# Interface replacements in a minibinder against RecO

The target was the bacterial DNA repair protein RecO.

Target sequence: MTFKSEAFVLKTKAFKDADRFYYLFTPHEGMVTAVLKSAAKSGSKLAGHLPVFAKVRVMIGRGKIDHLAGVELVEDFPNLRNDLKNLALASSIAEIFLNDFSFGQKQAEFKLLNEVLFLLNNGTLESSAKLLLVRAFLWKFLALSGFSLPTFSISKTLLQLIREILKQPLVEVLNFSLSKELNKEWLQASQVYYQEVYDRPSQALKLFVYG

Starting binder sequence: MSKTILDQVRDLVAAEDFDEQLEFYALAMDYIERTYGDDDPGMPEDAKQGLKVFRAAEAVARAR

Predicted starting complex, target first:
Amino acid sequence: MTFKSEAFVLKTKAFKDADRFYYLFTPHEGMVTAVLKSAAKSGSKLAGHLPVFAKVRVMIGRGKIDHLAGVELVEDFPNLRNDLKNLALASSIAEIFLNDFSFGQKQAEFKLLNEVLFLLNNGTLESSAKLLLVRAFLWKFLALSGFSLPTFSISKTLLQLIREILKQPLVEVLNFSLSKELNKEWLQASQVYYQEVYDRPSQALKLFVYG
Amino acid sequence: MSKTILDQVRDLVAAEDFDEQLEFYALAMDYIERTYGDDDPGMPEDAKQGLKVFRAAEAVARAR
């Protein structure tokens, strides 16, 4: 029995001598793991269409271990791999999804992931702009995952900024007027909010709150 | 063709913003190293070279 889906390739892992597991984020099934046999062999056609962070269309055969039966590359996103800062940021974003065990449909999260990867890949952004982008991404992701906004003491100005971020497309964070003071307050609030959600600091969270 | 690793290190250390960005790069490279093992198939080949160049440049900068 097979099914077809769009997916993002979030992780690969060696399996046996020449095979690979692929961790695929899908809009209707969430995270799906599938094996590609002989993926490490030279000239593997399907493995060439599965670079990390790519958007793909896959056909998956169900079994004791699900397997990749077909792959079409939709968007390569090569600048996520050829820039070390982008690689770190995209990998930290992927970690958020790889560690999300929530149930239900993931179409909104899939769209948000597409937004952030596209902007990192296609934007000519300074590092500070990339950091604002991924900070806004995580606030949006947590809201989609059902976490309430923090209600403790933050300024009315910051609360209004957060409300606009949640309403607007991700790219709009780059157009907001953000004083040094407001940015510092937002960074500090982000640290508190992320720690409340993710009991332990992770290496990915260090990148999200760098500043 | 491609520059030697030593040439790439020299160019990186000489970059105007290298010292300013050093701690963010170091954090990012630490994350990449912890996320991708030695033979991780998800590790891009160009990133392996860039990581070697950065670590050498980092060592030069911190020794000064």
């Amino acid at each position: 029995m097979t099914f077809k889906s769009e997916a993002f390739v979030l992780k690969t892992k060696a399996f046996k001598d020449a095979d690979r597991f692929y961790y695929l984020f899908t809009p209707h099934e969430g995270m799906v793991t599938a094996v590609l046999k002989s993926a490490a062999k030279s000239g593997s056609k399907l493995a060439g269409h599965l670079p990390v962070f790519a958007k793909v269309r896959v056909m998956i055969g169900r079994g004791k271990i699900d397997h990749l039966a077909g792959v079409e590359l939709v968007e390569d996103f090569p600048n996520l791999r050829n820039d070390l800062k982008n690689l770190a940021l995209a990998s930290s974003i992927a970690e958020i999804f790889l560690n999300d065990f929530s149930f239900g449909q993931k179409q909104a999260e899939f769209k948000l992931l597409n937004e952030v990867l596209f902007l990192l890949n296609n934007g000519t952004l300074e590092s500070s702009a990339k950091l604002l982008l991924v900070r806004a991404f995580l606030w949006k992701f947590l809201a989609l995952s059902g976490f309430s906004l923090p209600t403790f003491s933050i300024s009315k100005t910051l609360l209004q900024l957060i409300r606009e971020i949640l309403k607007q497309p991700l790219v709009e964070v780059l157009n907001f007027s953000l004083s040094k003071e407001l940015n510092k307050e937002w960074l500090q609030a982000s640290q508190v909010y992320y720690q409340e959600v993710y009991d332990r600091p992770s290496q990915a969270l260090k990148l999200f709150v760098y500043g | 063709m491609s520059k030697t690793i030593l040439d790439q290190v020299r160019d990186l250390v000489a970059a105007e913003d290298f010292d300013e960005q050093l701690e963010f790069y170091a954090l990012a490279m630490d994350y990449i190293e912890r996320t991708y093992g030695d033979d991780d198939p998800g590790m891009p080949e160009d990133a392996k070279q860039g990581l070697k160049v950065f670590r050498a440049a980092e060592a030069v900068a911190r020794a000064r």

All structures and outcomes here were computational predictions, and none was measured in an assay.

## Helix 2 and its neighbours

Design 1 combined F24->Y, Y25->L and A47->V, and its predicted binding strength was far higher than that of the starting binder. Binder F24 had rested against target K85, S127, L131 and Y210, whereas Y24 kept only Y210. Binder position 25 left target K85, and V47 settled against target L87, which alanine had only grazed. The pose shifted, bringing binder I5 onto target N82, D83 and L84. This rearrangement may explain the gain, though no replacement was isolated. The design became the running best.

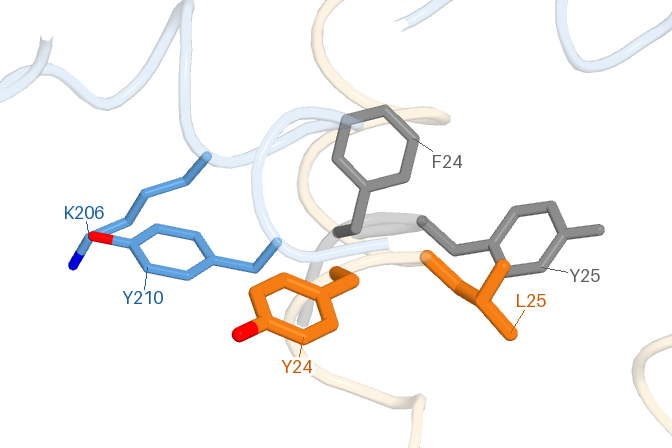
F24->Y and Y25->L near target K206 and Y210, with the old binder laid onto the new pose, old side chains gray, new ones orange and target residues blue. Throughout, dashed lines are the polar contacts of just the one model drawn; the text goes by what most predictions agree on, which may be fewer bonds.

Following Q8->A and Y36->N, design 2 was expected to bind far less tightly than the running best. Binder Q8 had hydrogen-bonded to the backbone of target N82 and L84, and binder Y36 had lain against target V52. No reliable pose emerged, but alanine cannot form those side-chain bonds, and asparagine offers little nonpolar surface.

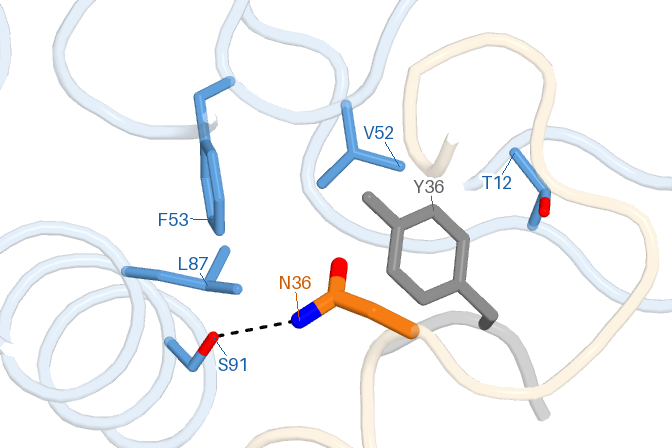
Y36->N near target V52, F53 and L87.

Design 3, carrying G37->Y and D39->N, was predicted to bind about as well as the running best. Binder G37 had shared a backbone hydrogen bond with target T12, and D39 had brushed target A14. Neither new residue held a persistent contact, suggesting that the bond was dispensable. The pair was not carried forward.

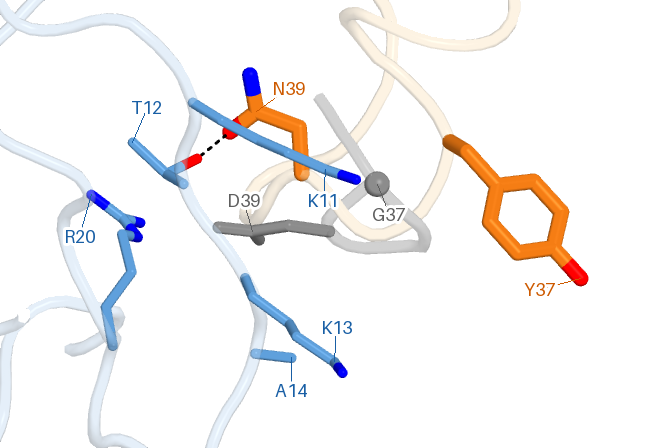
G37->Y and D39->N near target T12, K13 and A14.

With Y31->L, I32->F and G37->T swapped in, design 4 ended up a far weaker predicted binder. Binder L31 lost the tyrosine's hydrogen bond to the target A204 backbone, F32 kept target L87 but lost A88, and T37 traded the bond with target T12 for contact with K11. An aromatic ring may have fitted position 32 poorly, although its effect was not isolated.

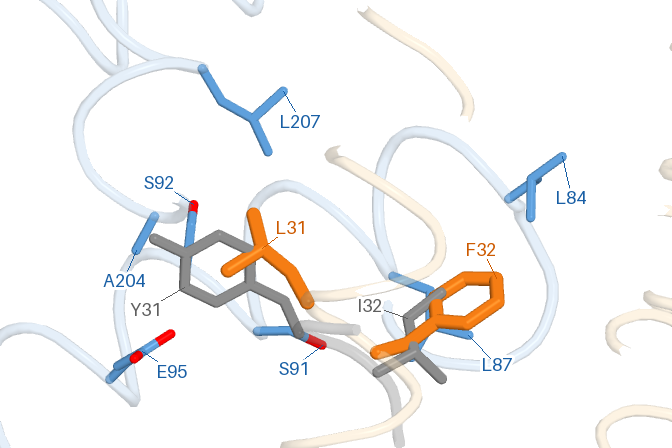
Y31->L and I32->F near target L87, S92, A204 and L207.

## Helix 1 and the target surface around L84

For design 5, with I5->V, L12->S and L27->M, modelled affinity was greatly diminished versus the running best. Binder V5 still reached target N82, D83 and L84, but S12 left target L84, and M27 kept target Q203 while losing K206. A smaller side chain at position 5 and a polar one at 12 plausibly weakened the nonpolar cover over target L84.

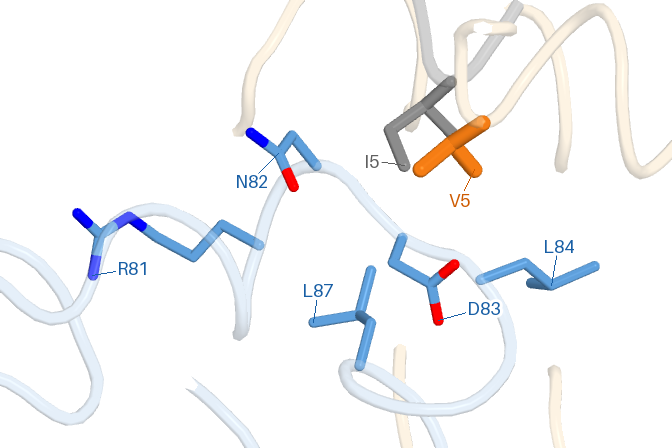
I5->V near target N82, D83 and L84.

Computed binding strength for design 6, the I5->F and Y36->Q variant, was far lower than for the running best. Binder F5 lay against target L84 and L87, giving up N82 and D83. Binder Q36 still met target V52, but neighbouring T35 no longer did. Either the ring's shape or a polar amide beside the valine could have been costly.

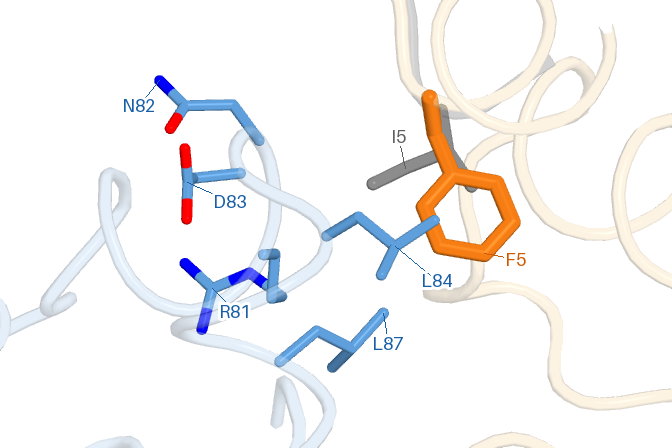
I5->F near target N82, L84 and L87.

Following K3->G, I5->Y and D38->I, design 7 was predicted to bind far less tightly. Binder position 3 still only skimmed target N82, and position 38 had no lasting contact before or after. Binder Y5, like phenylalanine, exchanged target N82 and D83 for L87 while keeping L84. The recurrence suggested that this site suited isoleucine better than a flat ring.

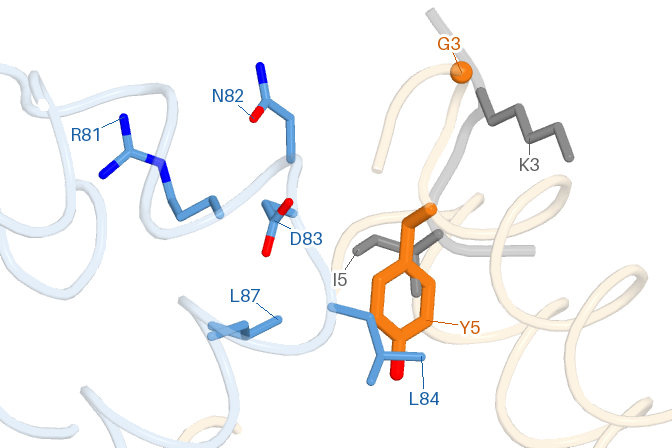
I5->Y and K3->G with target N82, D83, L84 and L87.

## Helix 2 and the target surface from L87 to E95

Design 8 introduced I32->W and R34->H and was modelled as binding far worse than the running best. Binder W32 retained target L87 but not A88, and H34 lost the arginine's salt bridge to target E95. The pose also shifted. The bulky indole may have displaced the helix, while histidine, shorter and mostly uncharged, was probably a poor partner for glutamate.

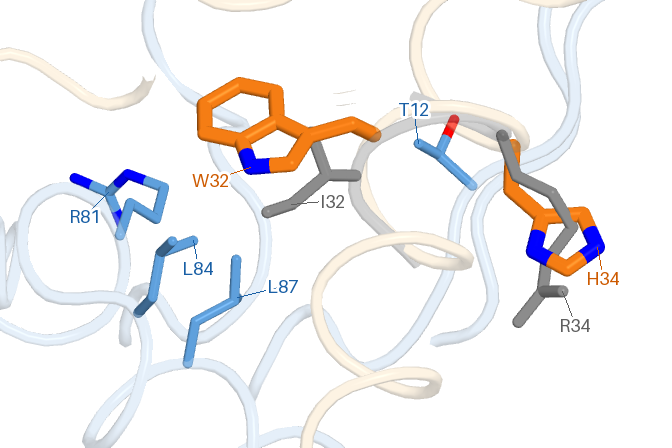
I32->W and R34->H with target T12, L84 and L87, the old binder laid onto the new pose.

With Y31->S and L51->I swapped in, design 9 ended up about level with the running best in predicted binding. Binder Y31 had spread across target S91, S92, E95, Q203 and A204, whereas S31 hydrogen-bonded to S92 and E95. Binder position 51 made no sustained contact in either form. The large ring thus appeared unnecessary, perhaps because polar bonds compensated. Neither replacement was kept.

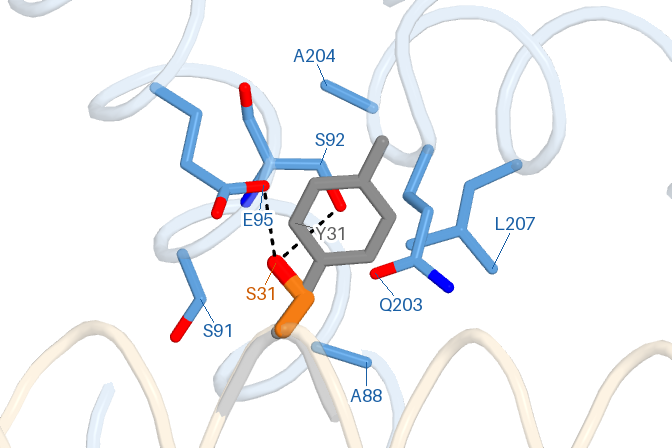
Y31->S near target S91, S92, E95 and A204.

For design 10, with Y36->F and G42->Q, predicted affinity was diminished. Binder F36 kept target V52 and added L87. Binder Q42 hydrogen-bonded to target Y22 and the backbone of target A47, where glycine had only grazed target R20. These added contacts did not explain the decline.

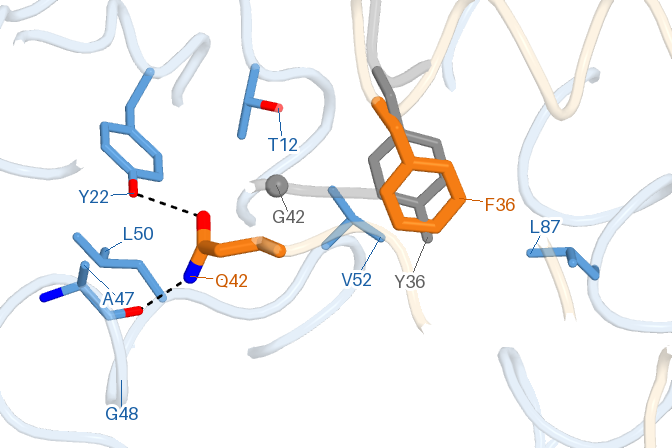
Y36->F and G42->Q near target Y22, A47, V52 and L87.

Modelled binding strength for design 11, the A28->Y and R34->Q variant, was far below that of the running best. Binder A28 had scarcely reached the target, whereas Y28 pressed against target L84, L87 and A88. Binder Q34 lost the salt bridge to target E95. The pose shifted, and binder I5 left target N82, D83 and L84. The added bulk may have pried helix 1 away, compounding the loss of charge.

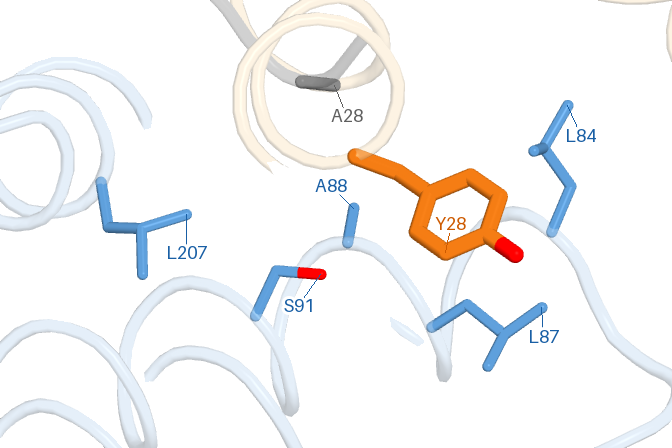
A28->Y near target L84, L87 and A88.

Following I32->W, R34->I and T35->M, design 12 was expected to bind far less tightly. In a shifted pose, binder W32 again lost target A88, and I34 could not pair with target E95. Binder T35 had hydrogen-bonded to target S91 and, through its backbone, to T12; M35 instead lay against target V52 and R81. Larger side chains and lost polar partners were both plausible causes.

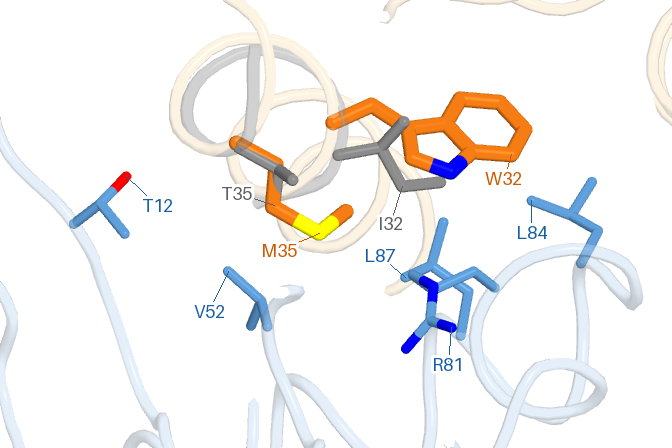
T35->M and I32->W with target V52, R81 and L87, the old binder laid onto the new pose.

## The length of helix 2 and the adjoining loop

Design 13, carrying I5->H and Y24->I, was predicted to bind far worse than the running best. Binder H5 retained only target L84, and position 24 moved from target Y210 to K85 and L131. The pose shifted, drawing binder Y31 away from target S92, E95 and Q203. The result was consistent with a preference for isoleucine at position 5, a ring at 24, or both.

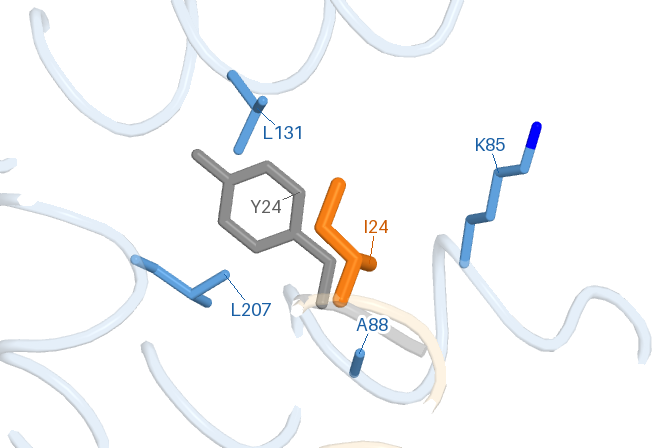
Y24->I near target K85, L131 and L207, the old binder laid onto the new pose.

With Y31->A and G37->K swapped in, design 14 ended up a stronger predicted binder and became the running best. Binder A31 only brushed the target, giving up the tyrosine's broad contact. The backbone hydrogen bond at binder position 37 moved from target T12 to K11, which also bonded to the backbone of binder R34. Binder Y24 gained target K85 and L207. Removing the ring may have let the helix settle differently, but neither replacement could be credited alone.

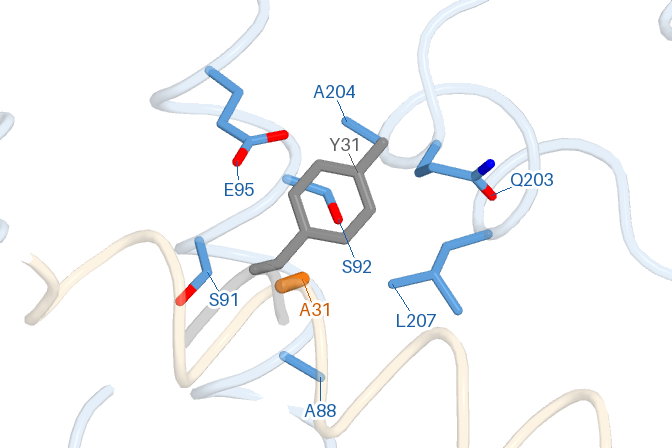
Y31->A near target A88, S91, S92 and L207.

For design 15, with K3->R and Y24->F, computed affinity improved over the running best, and both replacements were carried forward. Binder R3, like lysine, hardly reached target N82. Binder F24, the starting residue restored, kept target L207 and Y210 and exchanged K85 for L131, a nonpolar setting that may have favored a ring without a hydroxyl. Elsewhere, binder I5 gained target L87 and binder D38 formed a salt bridge with target K11, so the benefit could have been partly indirect.

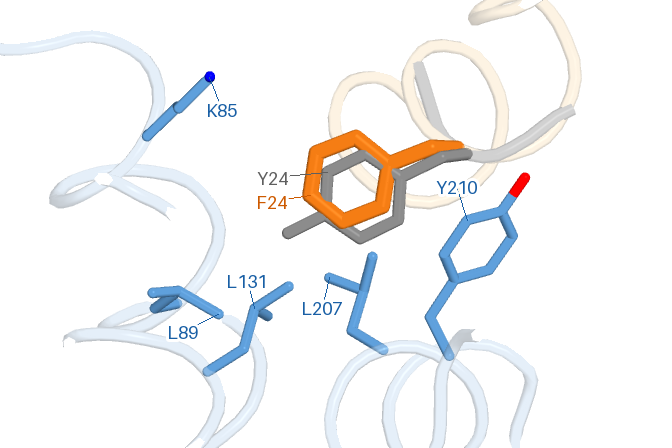
Y24->F near target K85, L131, L207 and Y210.

Predicted binding strength for design 16, the V9->A and D38->E variant, was lower than for the running best. Binder A9 only grazed target L84, against which valine had rested. Binder E38 lost the aspartate's salt bridge to target K11, contact with K13 and backbone bond to A14. Neighbouring binder D39 also lost its packing against target T12, K13 and R20. Since glutamate preserved the charge, its extra length may have unsettled the loop.

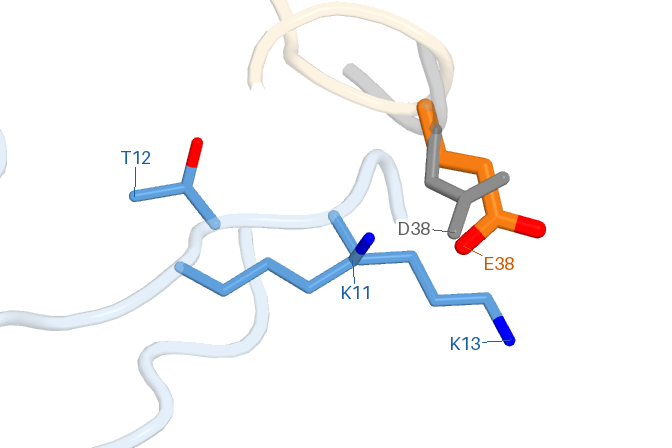
D38->E near target K11, T12 and K13.

## The interface as a whole

Design 15 was the overall best, with a confidently modelled interface and far stronger predicted binding than the start. Its net replacements were K3->R, Y25->L, Y31->A, G37->K and A47->V.

Final binder sequence: MSRTILDQVRDLVAAEDFDEQLEFLALAMDAIERTYKDDDPGMPEDVKQGLKVFRAAEAVARAR

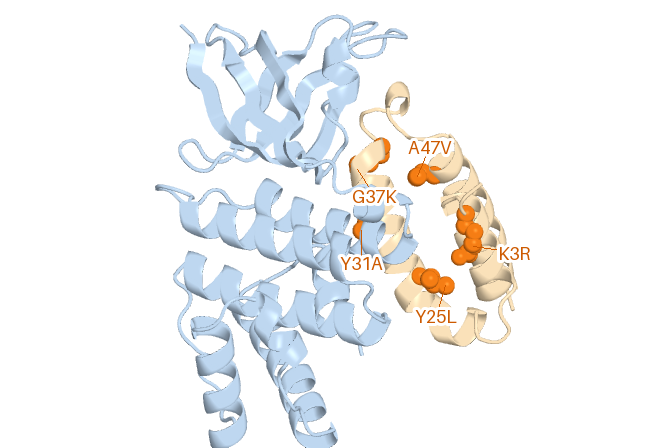
The final complex, with the target pale blue, the binder pale orange and side chains that differ from the start as orange spheres.

Because replacements always came in groups, preferences at single positions remained inferences. On binder helix 1, the predictions favored branched nonpolar I5 and V9 over target L84, with the Q8 amide bonding to the nearby target backbone. On helix 2, they favored aromatic F24 and aliphatic L27 against target L207 and Y210, I32 against target L87 and A88, and Y36 against target V52. Polar support came from positively charged binder R34 opposite target E95, the binder T35 hydroxyl at target S91, and the short acidic binder residues D38 and D39 opposite target K11 and R20. A small side chain sufficed at binder position 31.

The predictions disfavored designs with rings at binder positions 5, 28 or 32, smaller side chains over target L84, an uncharged residue at binder position 34, or a longer acid at 38. Overall, they favored side chains sized to keep both helices and the loop seated together, rather than extra contacts at any one position.